Interviewer: This site on PBS lyase mixes exposed aromatic and aliphatic side chains with charged ones, mostly arginines. How does a binder cover the greasy parts without stranding the charges? We begin with a helical minibinder of 76 residues.

The target is: MPTKIQRGDEMPKASPEKERIEYLISLLRVSDIDTRWRAARTLAGLGDIALSPLLSRVYDDDDNVRLLSIWALGRMGDLRAADAVSRCRDDDNHFVKMASEGAVSRLSR

The starting binder is: MSKKEIAKLAAKALRRLKREYPDDEKFQDDADDLAIVLGQYMAEAGYSPEKVLKVFERFYDDPEFIKAFIKKLEEL

Backbone model:
Amino acid sequence: MPTKIQRGDEMPKASPEKERIEYLISLLRVSDIDTRWRAARTLAGLGDIALSPLLSRVYDDDDNVRLLSIWALGRMGDLRAADAVSRCRDDDNHFVKMASEGAVSRLSR
Amino acid sequence: MSKKEIAKLAAKALRRLKREYPDDEKFQDDADDLAIVLGQYMAEAGYSPEKVLKVFERFYDDPEFIKAFIKKLEEL
């Protein structure tokens, strides 16, 4: 086993929190439904630090990334997302539309 | 059945379920989440329109059925 010392040390020096968020967002597009939803729930639980990253993904090319970013924003309950999730009600994907309606409902309480 | 058609059926069933409990905010949120997740599972499994409708009708007729799925969502 010649090369075991380099695992993890060669990652670019982004903050651990930023790296964790980017990894979780990368899971929103995987084929396994349970993995996608677990990642989305985790992102929603991170609170403020996930807000801007999630907002930047509501127009992603991948339907699941859009869907789950919108869902997580609604679950976070942060009113700063209200306009963005409301605009997503016009999405072509019907699951995204459903998530957008739910997020609007959560944020309007 | 296509993902689009399943999503439309799920949305319709969701609106009907939510009218039964208009003041229960937790149920409103749980029902929203359930309709999306279950819709995705049924789309990946290739459910026929009849089977999709029967699943959502059972939610209406059998509260323990919907509770089991909501509990599964909370475990994700």

Designer: We can compare each variant with the working design, the best one so far. Every structure and every change in binding here is computed, not measured. Mutations always refer to the binder.

Interviewer: Is binding enhanced by Glu44 to Val with Leu73 to Tyr?

Designer: No, predicted binding is greatly diminished. Val44, in helix 2, still rests against the target's Ile33, but position 73, in helix 4, loses its backbone hydrogen bond to the target's Arg41. The binder's Gln40 and Leu76 also lose contacts, and a new salt bridge elsewhere apparently cannot compensate.

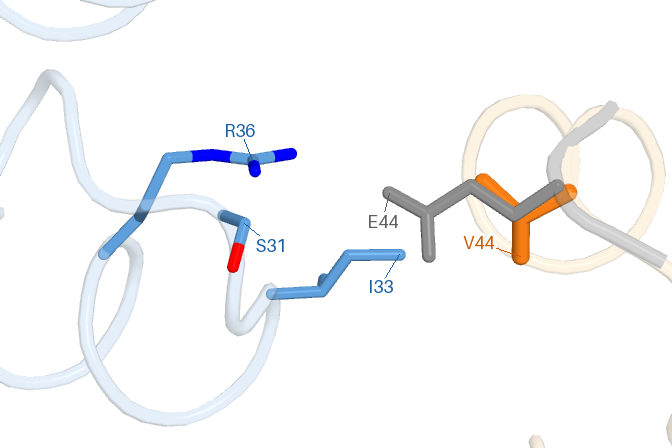
Glu44 to Val, with the old side chain gray, the new one orange, and target Ser31, Ile33 and Arg36 blue. Here and below, any dashes link polar atoms that lie close in one sampled model; the text follows the consensus of the predictions, so the two can differ.

Interviewer: With Ala10 to Lys and Gln40 to Phe, would the complex be more or less stable?

Designer: Much less stable, by prediction, with no reliable placement of the binder. Ala10, in helix 1, sat against target Met98, and Gln40, in helix 2, hydrogen-bonded to target Arg36, Trp37 and Asn64. Phenylalanine cannot make those bonds and lysine may crowd the methionine, so either could be responsible.

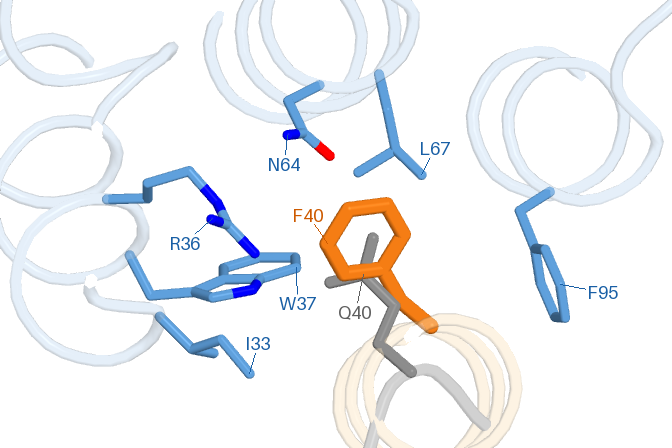
Gln40 to Phe among target Arg36, Trp37, Asn64 and Phe95.

Interviewer: Is Asp29 to Tyr with Leu76 to Val an improvement or a regression?

Designer: A large predicted regression, and the docking becomes uncertain. Tyrosine removes the helix 2 charge that paired with target Arg106 and Arg109, while valine shortens the terminal residue that lay against target Asp34.

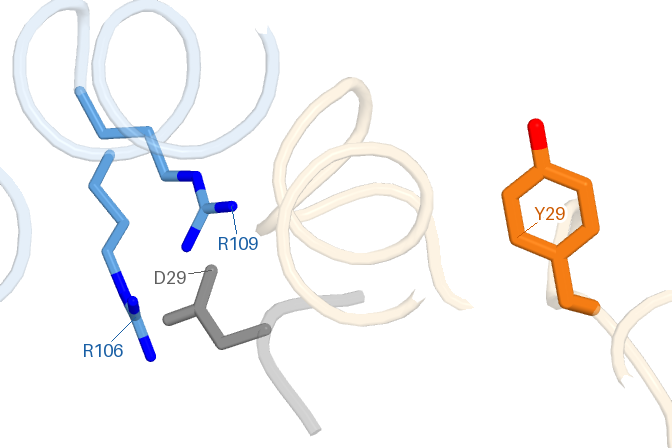
Asp29 to Tyr, overlaid on the earlier pose, with target Arg106 and Arg109.

Interviewer: Do Lys4 to Ser and Asp33 to Asn enhance binding?

Designer: No, modelled binding is diminished. Ser4, in helix 1, only grazes target His94, where lysine made firm contact. Asn33, in helix 2, keeps the hydrogen bond to target Trp71 but, being neutral, gives up the salt bridge to Arg106.

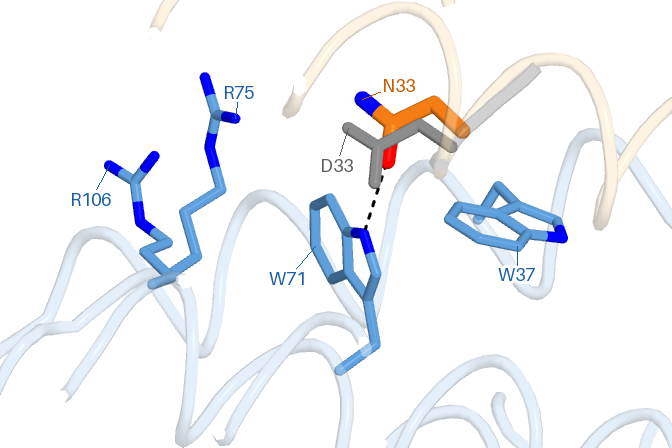
Asp33 to Asn beside target Trp71, Arg75 and Arg106.

Interviewer: Would Val52 to Ala and Leu76 to Ile make the complex more or less stable?

Designer: More stable in the prediction, so this becomes the working design. Ile76 trades a backbone hydrogen bond to target Arg41 for contact with Trp37 and Arg38, as well as Asp34. Ala52, in helix 3, has no steady target contact, though it might alter how the helices settle. Elsewhere, binder Leu14 meets target Met98, and binder Asp33 and Glu44 pair with target Arg75 and Arg36, respectively. Neither mutation can be credited alone.

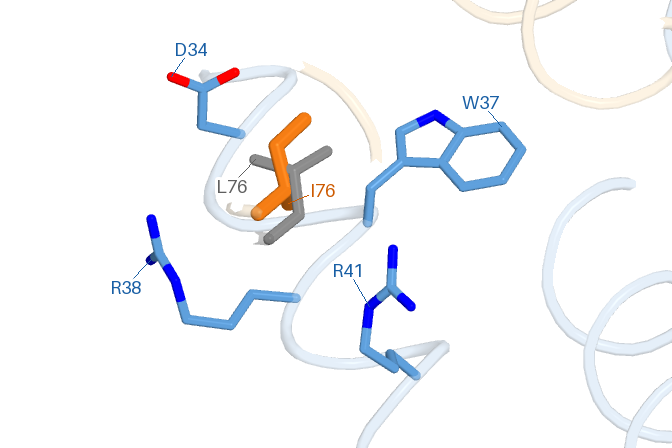
Leu76 to Ile with target Asp34, Trp37, Arg38 and Arg41.

Interviewer: How does Leu14 to Ala with Glu25 to Leu compare with that design?

Designer: It is a large computed regression. Alanine, in helix 1, no longer reaches target Met98, and leucine, in helix 2, loses the glutamate's packing and salt bridge with target Arg109. Several distant contacts go too, suggesting a wider loosening.

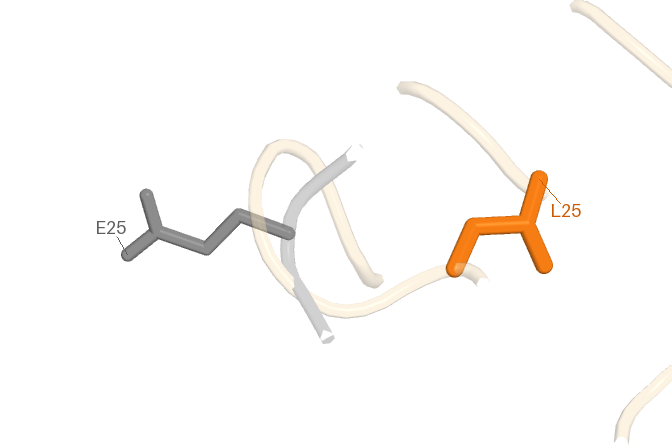
Glu25 to Leu, with the old binder overlaid on the new pose and no target residue close enough to draw.

Interviewer: Is binding enhanced by Glu25 to Asp with Gln28 to Glu?

Designer: No, it is expected to fall sharply, and no dependable arrangement emerges. Glu25 paired with target Arg109, which Gln28 only brushed. Acids would seem to suit that neighbour, so the contacts don't explain this result.

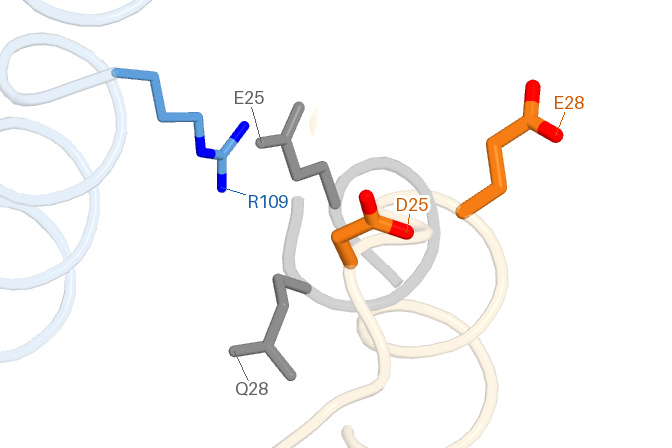
Glu25 to Asp and Gln28 to Glu, overlaid on the earlier pose, with target Arg109.

Interviewer: What happens to the complex's stability with Lys8 to Arg and Gln40 to Phe?

Designer: It is predicted to be far lower, with the binder's position unresolved. Lys8, in helix 1, lay against target His94, and arginine preserves its charge. Both variants carrying Phe40 fare badly, which casts suspicion on losing the glutamine's hydrogen bonds.

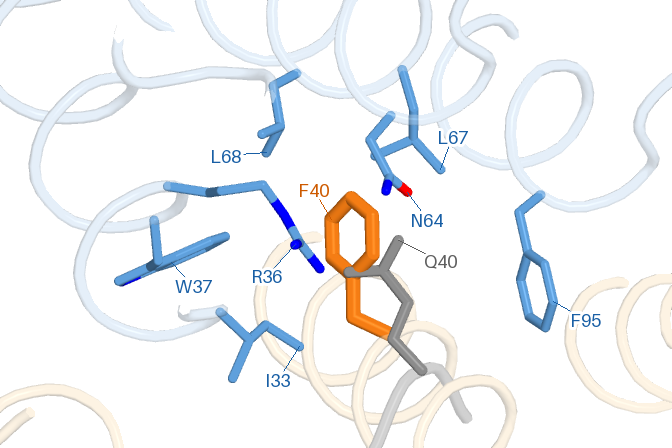
Gln40 to Phe with target Arg36, Trp37, Asn64, Leu67 and Phe95.

Interviewer: Is Ala11 to Pro with Gln40 to Arg a step forward or back?

Designer: A long step back for predicted binding. Arg40 keeps a hydrogen bond to target Asn64 and pairs with Asp63, but loses the bonds to Arg36 and Trp37. The binder shifts, and helix 1 sheds contacts with target His94 and Met98, plausibly because proline distorts helices.

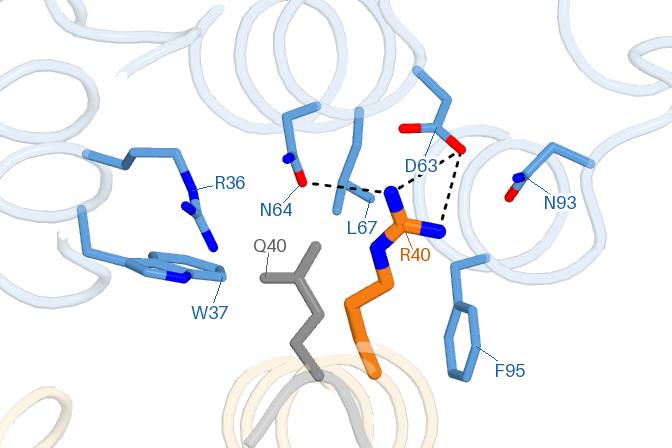
Gln40 to Arg near target Asp63, Asn64, Leu67 and Phe95.

Interviewer: Does Glu25 to Asp with Asp33 to Ser strengthen binding?

Designer: No, computed binding is essentially unaltered, and the working design stays. Asp25 keeps the salt bridge to target Arg109 and adds a backbone hydrogen bond. Ser33 still hydrogen-bonds to target Trp71 but loses its packing there and the bridge to Arg75. Binder Ile36 picks up target Phe95, so gains may offset losses.

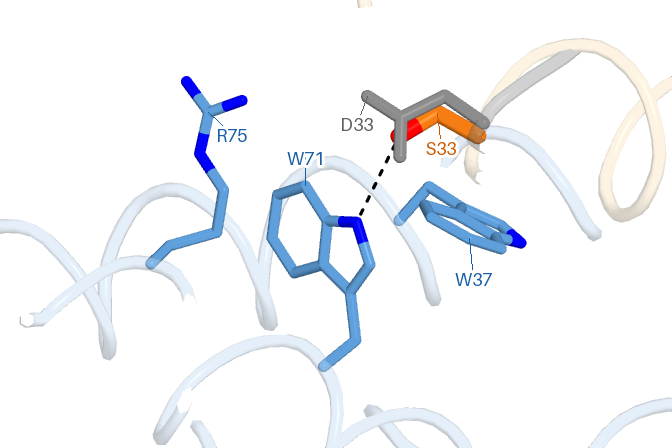
Asp33 to Ser beside target Trp37, Trp71 and Arg75.

Interviewer: If Ala7 to Arg and Asp29 to Ile went in, would the complex be more or less stable?

Designer: Far less stable as modelled, with no trustworthy binding geometry. Ala7, in helix 1, nestled against target His94 and Phe95, where arginine may be too bulky. Isoleucine cannot replace the aspartate's salt bridges to target Arg106 and Arg109.

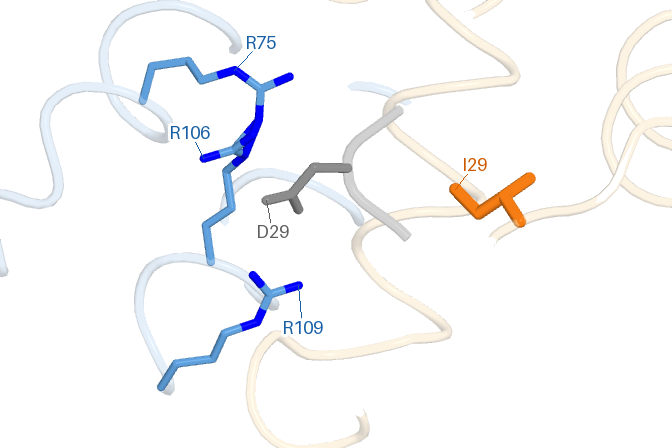
Asp29 to Ile, overlaid on the earlier pose, with target Arg75, Arg106 and Arg109.

Interviewer: Is Glu25 to Tyr with Asp29 to Ser an improvement or a regression?

Designer: A large regression in predicted binding. Tyr25 still touches target Arg109 and Ser29 still touches target Arg106, but their salt bridges are gone. Contact alone appears a poor substitute for opposite charge at these arginines.

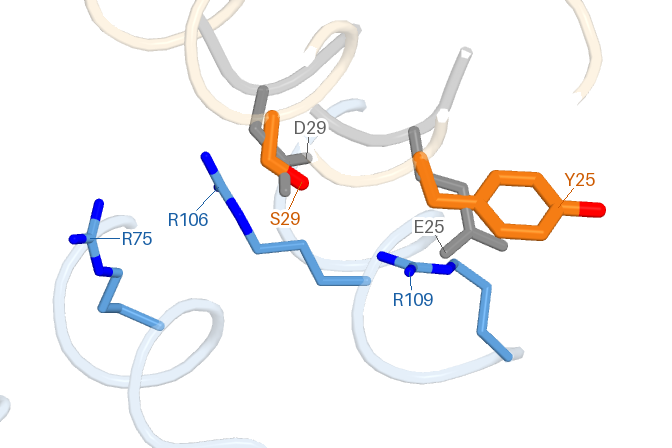
Asp29 to Ser and Glu25 to Tyr with target Arg75, Arg106 and Arg109.

Interviewer: Is binding enhanced by Asp33 to Asn with Gln40 to Glu?

Designer: No, it is predicted to be much weaker, and the binder cannot be placed with confidence. Asn33 lacks the charge that paired with target Arg75. Glu40 keeps glutamine's shape but cannot donate a side-chain hydrogen bond, which may matter among target Arg36, Trp37 and Asn64.

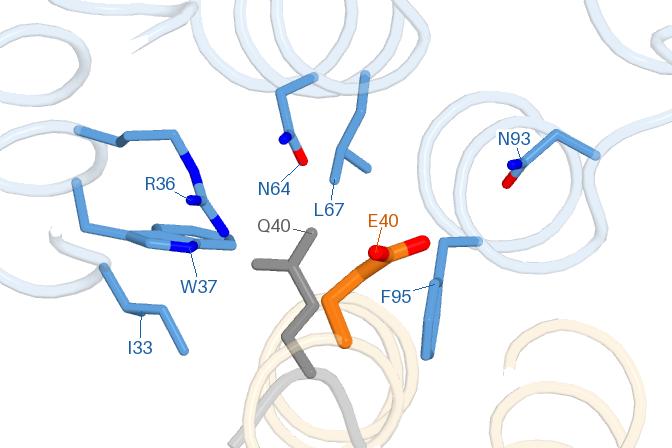
Gln40 to Glu, overlaid on the earlier pose, with target Arg36, Trp37 and Asn64.

Interviewer: Would Lys8 to Glu and Ile76 to Glu stabilize or destabilize the complex?

Designer: They are expected to destabilize it greatly. Glu8 still meets target His94, but Glu76 leaves target Asp34, Trp37 and Arg38 and merely skims Arg41. An acid may be repelled by Asp34 and is a poor cover for tryptophan. Binder Leu14 also loses target Met98.

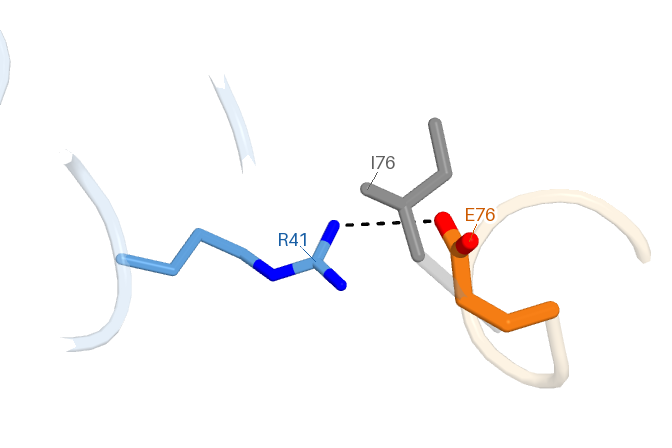
Ile76 to Glu, with the old binder overlaid on the new pose, near target Arg41.

Interviewer: Is Ala7 to Gly with Glu74 to Lys an improvement or a regression?

Designer: A predicted improvement, and both mutations join the working design. Gly7 sits more lightly on target His94 and Phe95 than alanine did, while binder Ile36 gains contact with Phe95. Position 74, in helix 4, hardly reaches target Arg41 before or after. Removing a methyl group might let the surfaces settle, but the contacts offer no firm explanation.

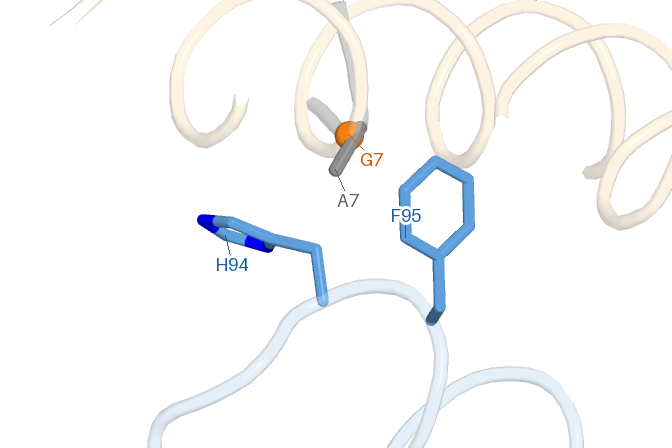
Ala7 to Gly beside target His94 and Phe95.

Interviewer: Do Asp32 to Thr and Tyr41 to Lys enhance binding?

Designer: No, modelled binding is essentially unaltered, so neither is kept. In helix 2, Lys41 stays against target Ile33 and replaces a hydrogen bond to Asp34 with a salt bridge. Position 32 exchanges a glancing contact with target Gly102 for one with Met98.

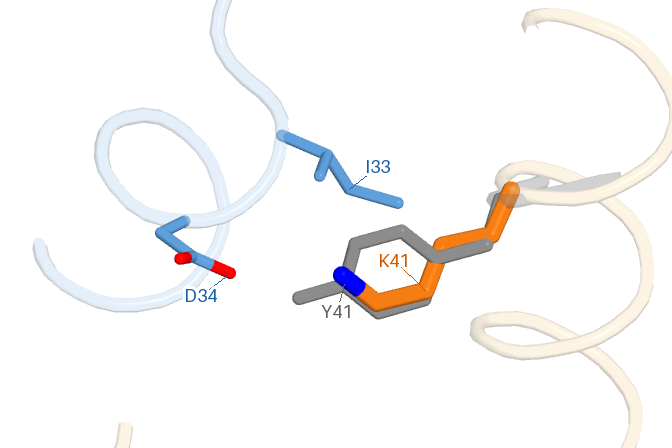
Tyr41 to Lys with target Ile33 and Asp34.

Interviewer: And with Tyr41 to Lys and Ala68 to Glu, is the complex more or less stable?

Designer: About equally stable, by prediction. Lys41 again pairs with target Asp34, and position 68, in helix 4, makes no lasting target contact either way. Binder Gln40 loses its bond to target Arg36, so that particular bond seems dispensable here. The working design is unchanged.

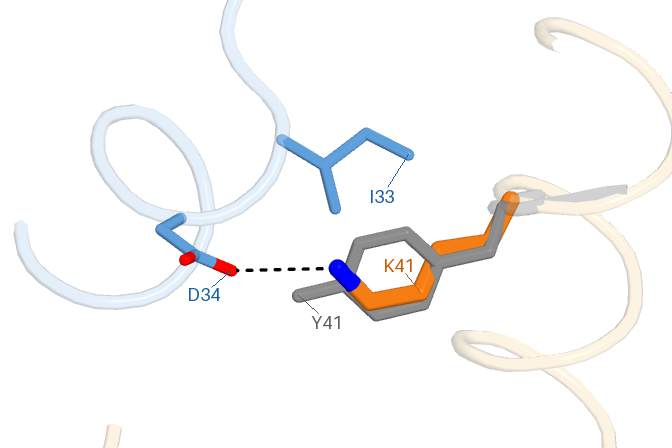
Tyr41 to Lys next to target Ile33 and Asp34.

Interviewer: Is Gln28 to Asp with Asp29 to Glu a gain or a loss?

Designer: A large loss in computed binding. The longer Glu29 pairs with target Arg75 instead of Arg106 and Arg109, making only a backbone hydrogen bond to Arg106. Binder positions 25 and 28 lose their contacts with Arg109 too. Where the charge sits seems to matter, beyond its sign.

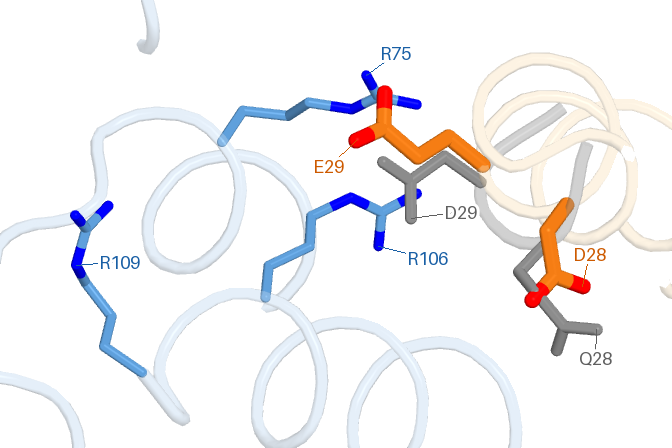
Asp29 to Glu and Gln28 to Asp with target Arg75, Arg106 and Arg109.

Interviewer: Is binding enhanced by Tyr41 to Lys with Glu44 to Gln?

Designer: No, it is predicted to be on par, and neither is carried forward. Lys41 gains the bridge to target Asp34, while Gln44 exchanges the bridge to target Arg36 for a hydrogen bond to the Ser31 backbone. Both still cover target Ile33, which may be what counts.

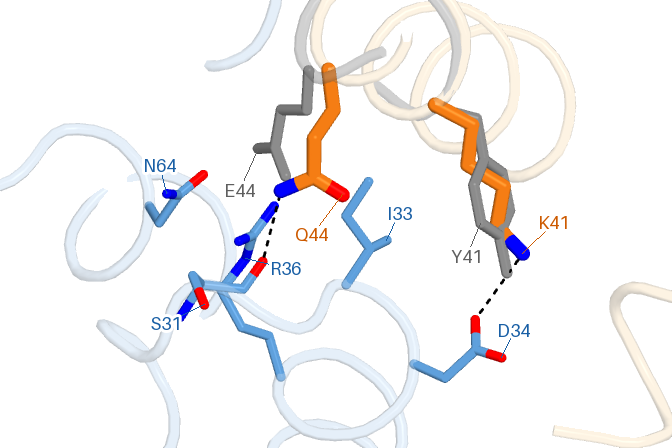
Glu44 to Gln and Tyr41 to Lys with target Ser31, Ile33, Asp34 and Arg36.

Interviewer: Which design comes out best overall?

Designer: The one carrying Ala7 to Gly, Val52 to Ala, Glu74 to Lys and Leu76 to Ile. It is predicted to bind far better than the start, with a confidently modelled interface.

Its sequence is: MSKKEIGKLAAKALRRLKREYPDDEKFQDDADDLAIVLGQYMAEAGYSPEKALKVFERFYDDPEFIKAFIKKLKEI

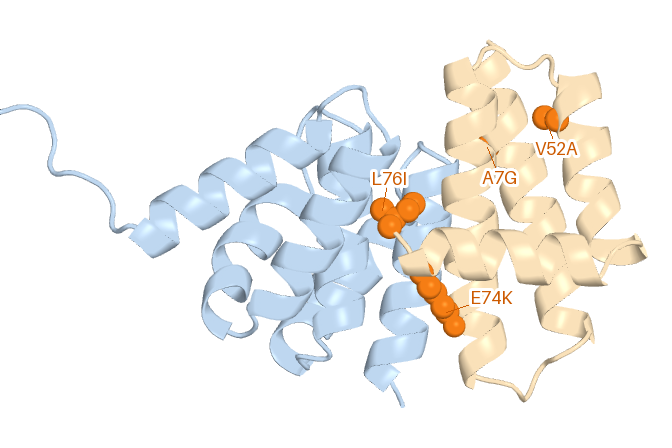
The final complex, with the target pale blue, the binder pale orange and side chains that differ from the start as orange spheres.

Interviewer: So what does this target want from a binder?

Designer: Since the mutations come in pairs, single-position lessons are inferences. The predictions favor a nonpolar centre, with binder Ile36 and Val37 against target Trp37, Ile36 also reaching Leu67, Phe95 and Met98, and binder Ala10, Ala11 and Leu14 covering Met98. They favor a very small residue at binder position 7 and isoleucine at 76, although in the final design Ile76 retains only its contact with target Asp34.

Around that centre, they favor precisely placed polar groups on the binder: Gln40 for its hydrogen bonds, Asp29 for target Arg106 and Arg109, an acid at 25, and a side chain at 33 that hydrogen-bonds to target Trp71. Binder positions 41 and 44 are more forgiving, accepting lysine and glutamine, respectively.

The predictions argue against replacing Gln40 or Asp29, even with close relatives, and against removing the charge at 25, shortening Leu14, putting an acid at 76, or introducing proline or long charged side chains at the small interface positions of helix 1.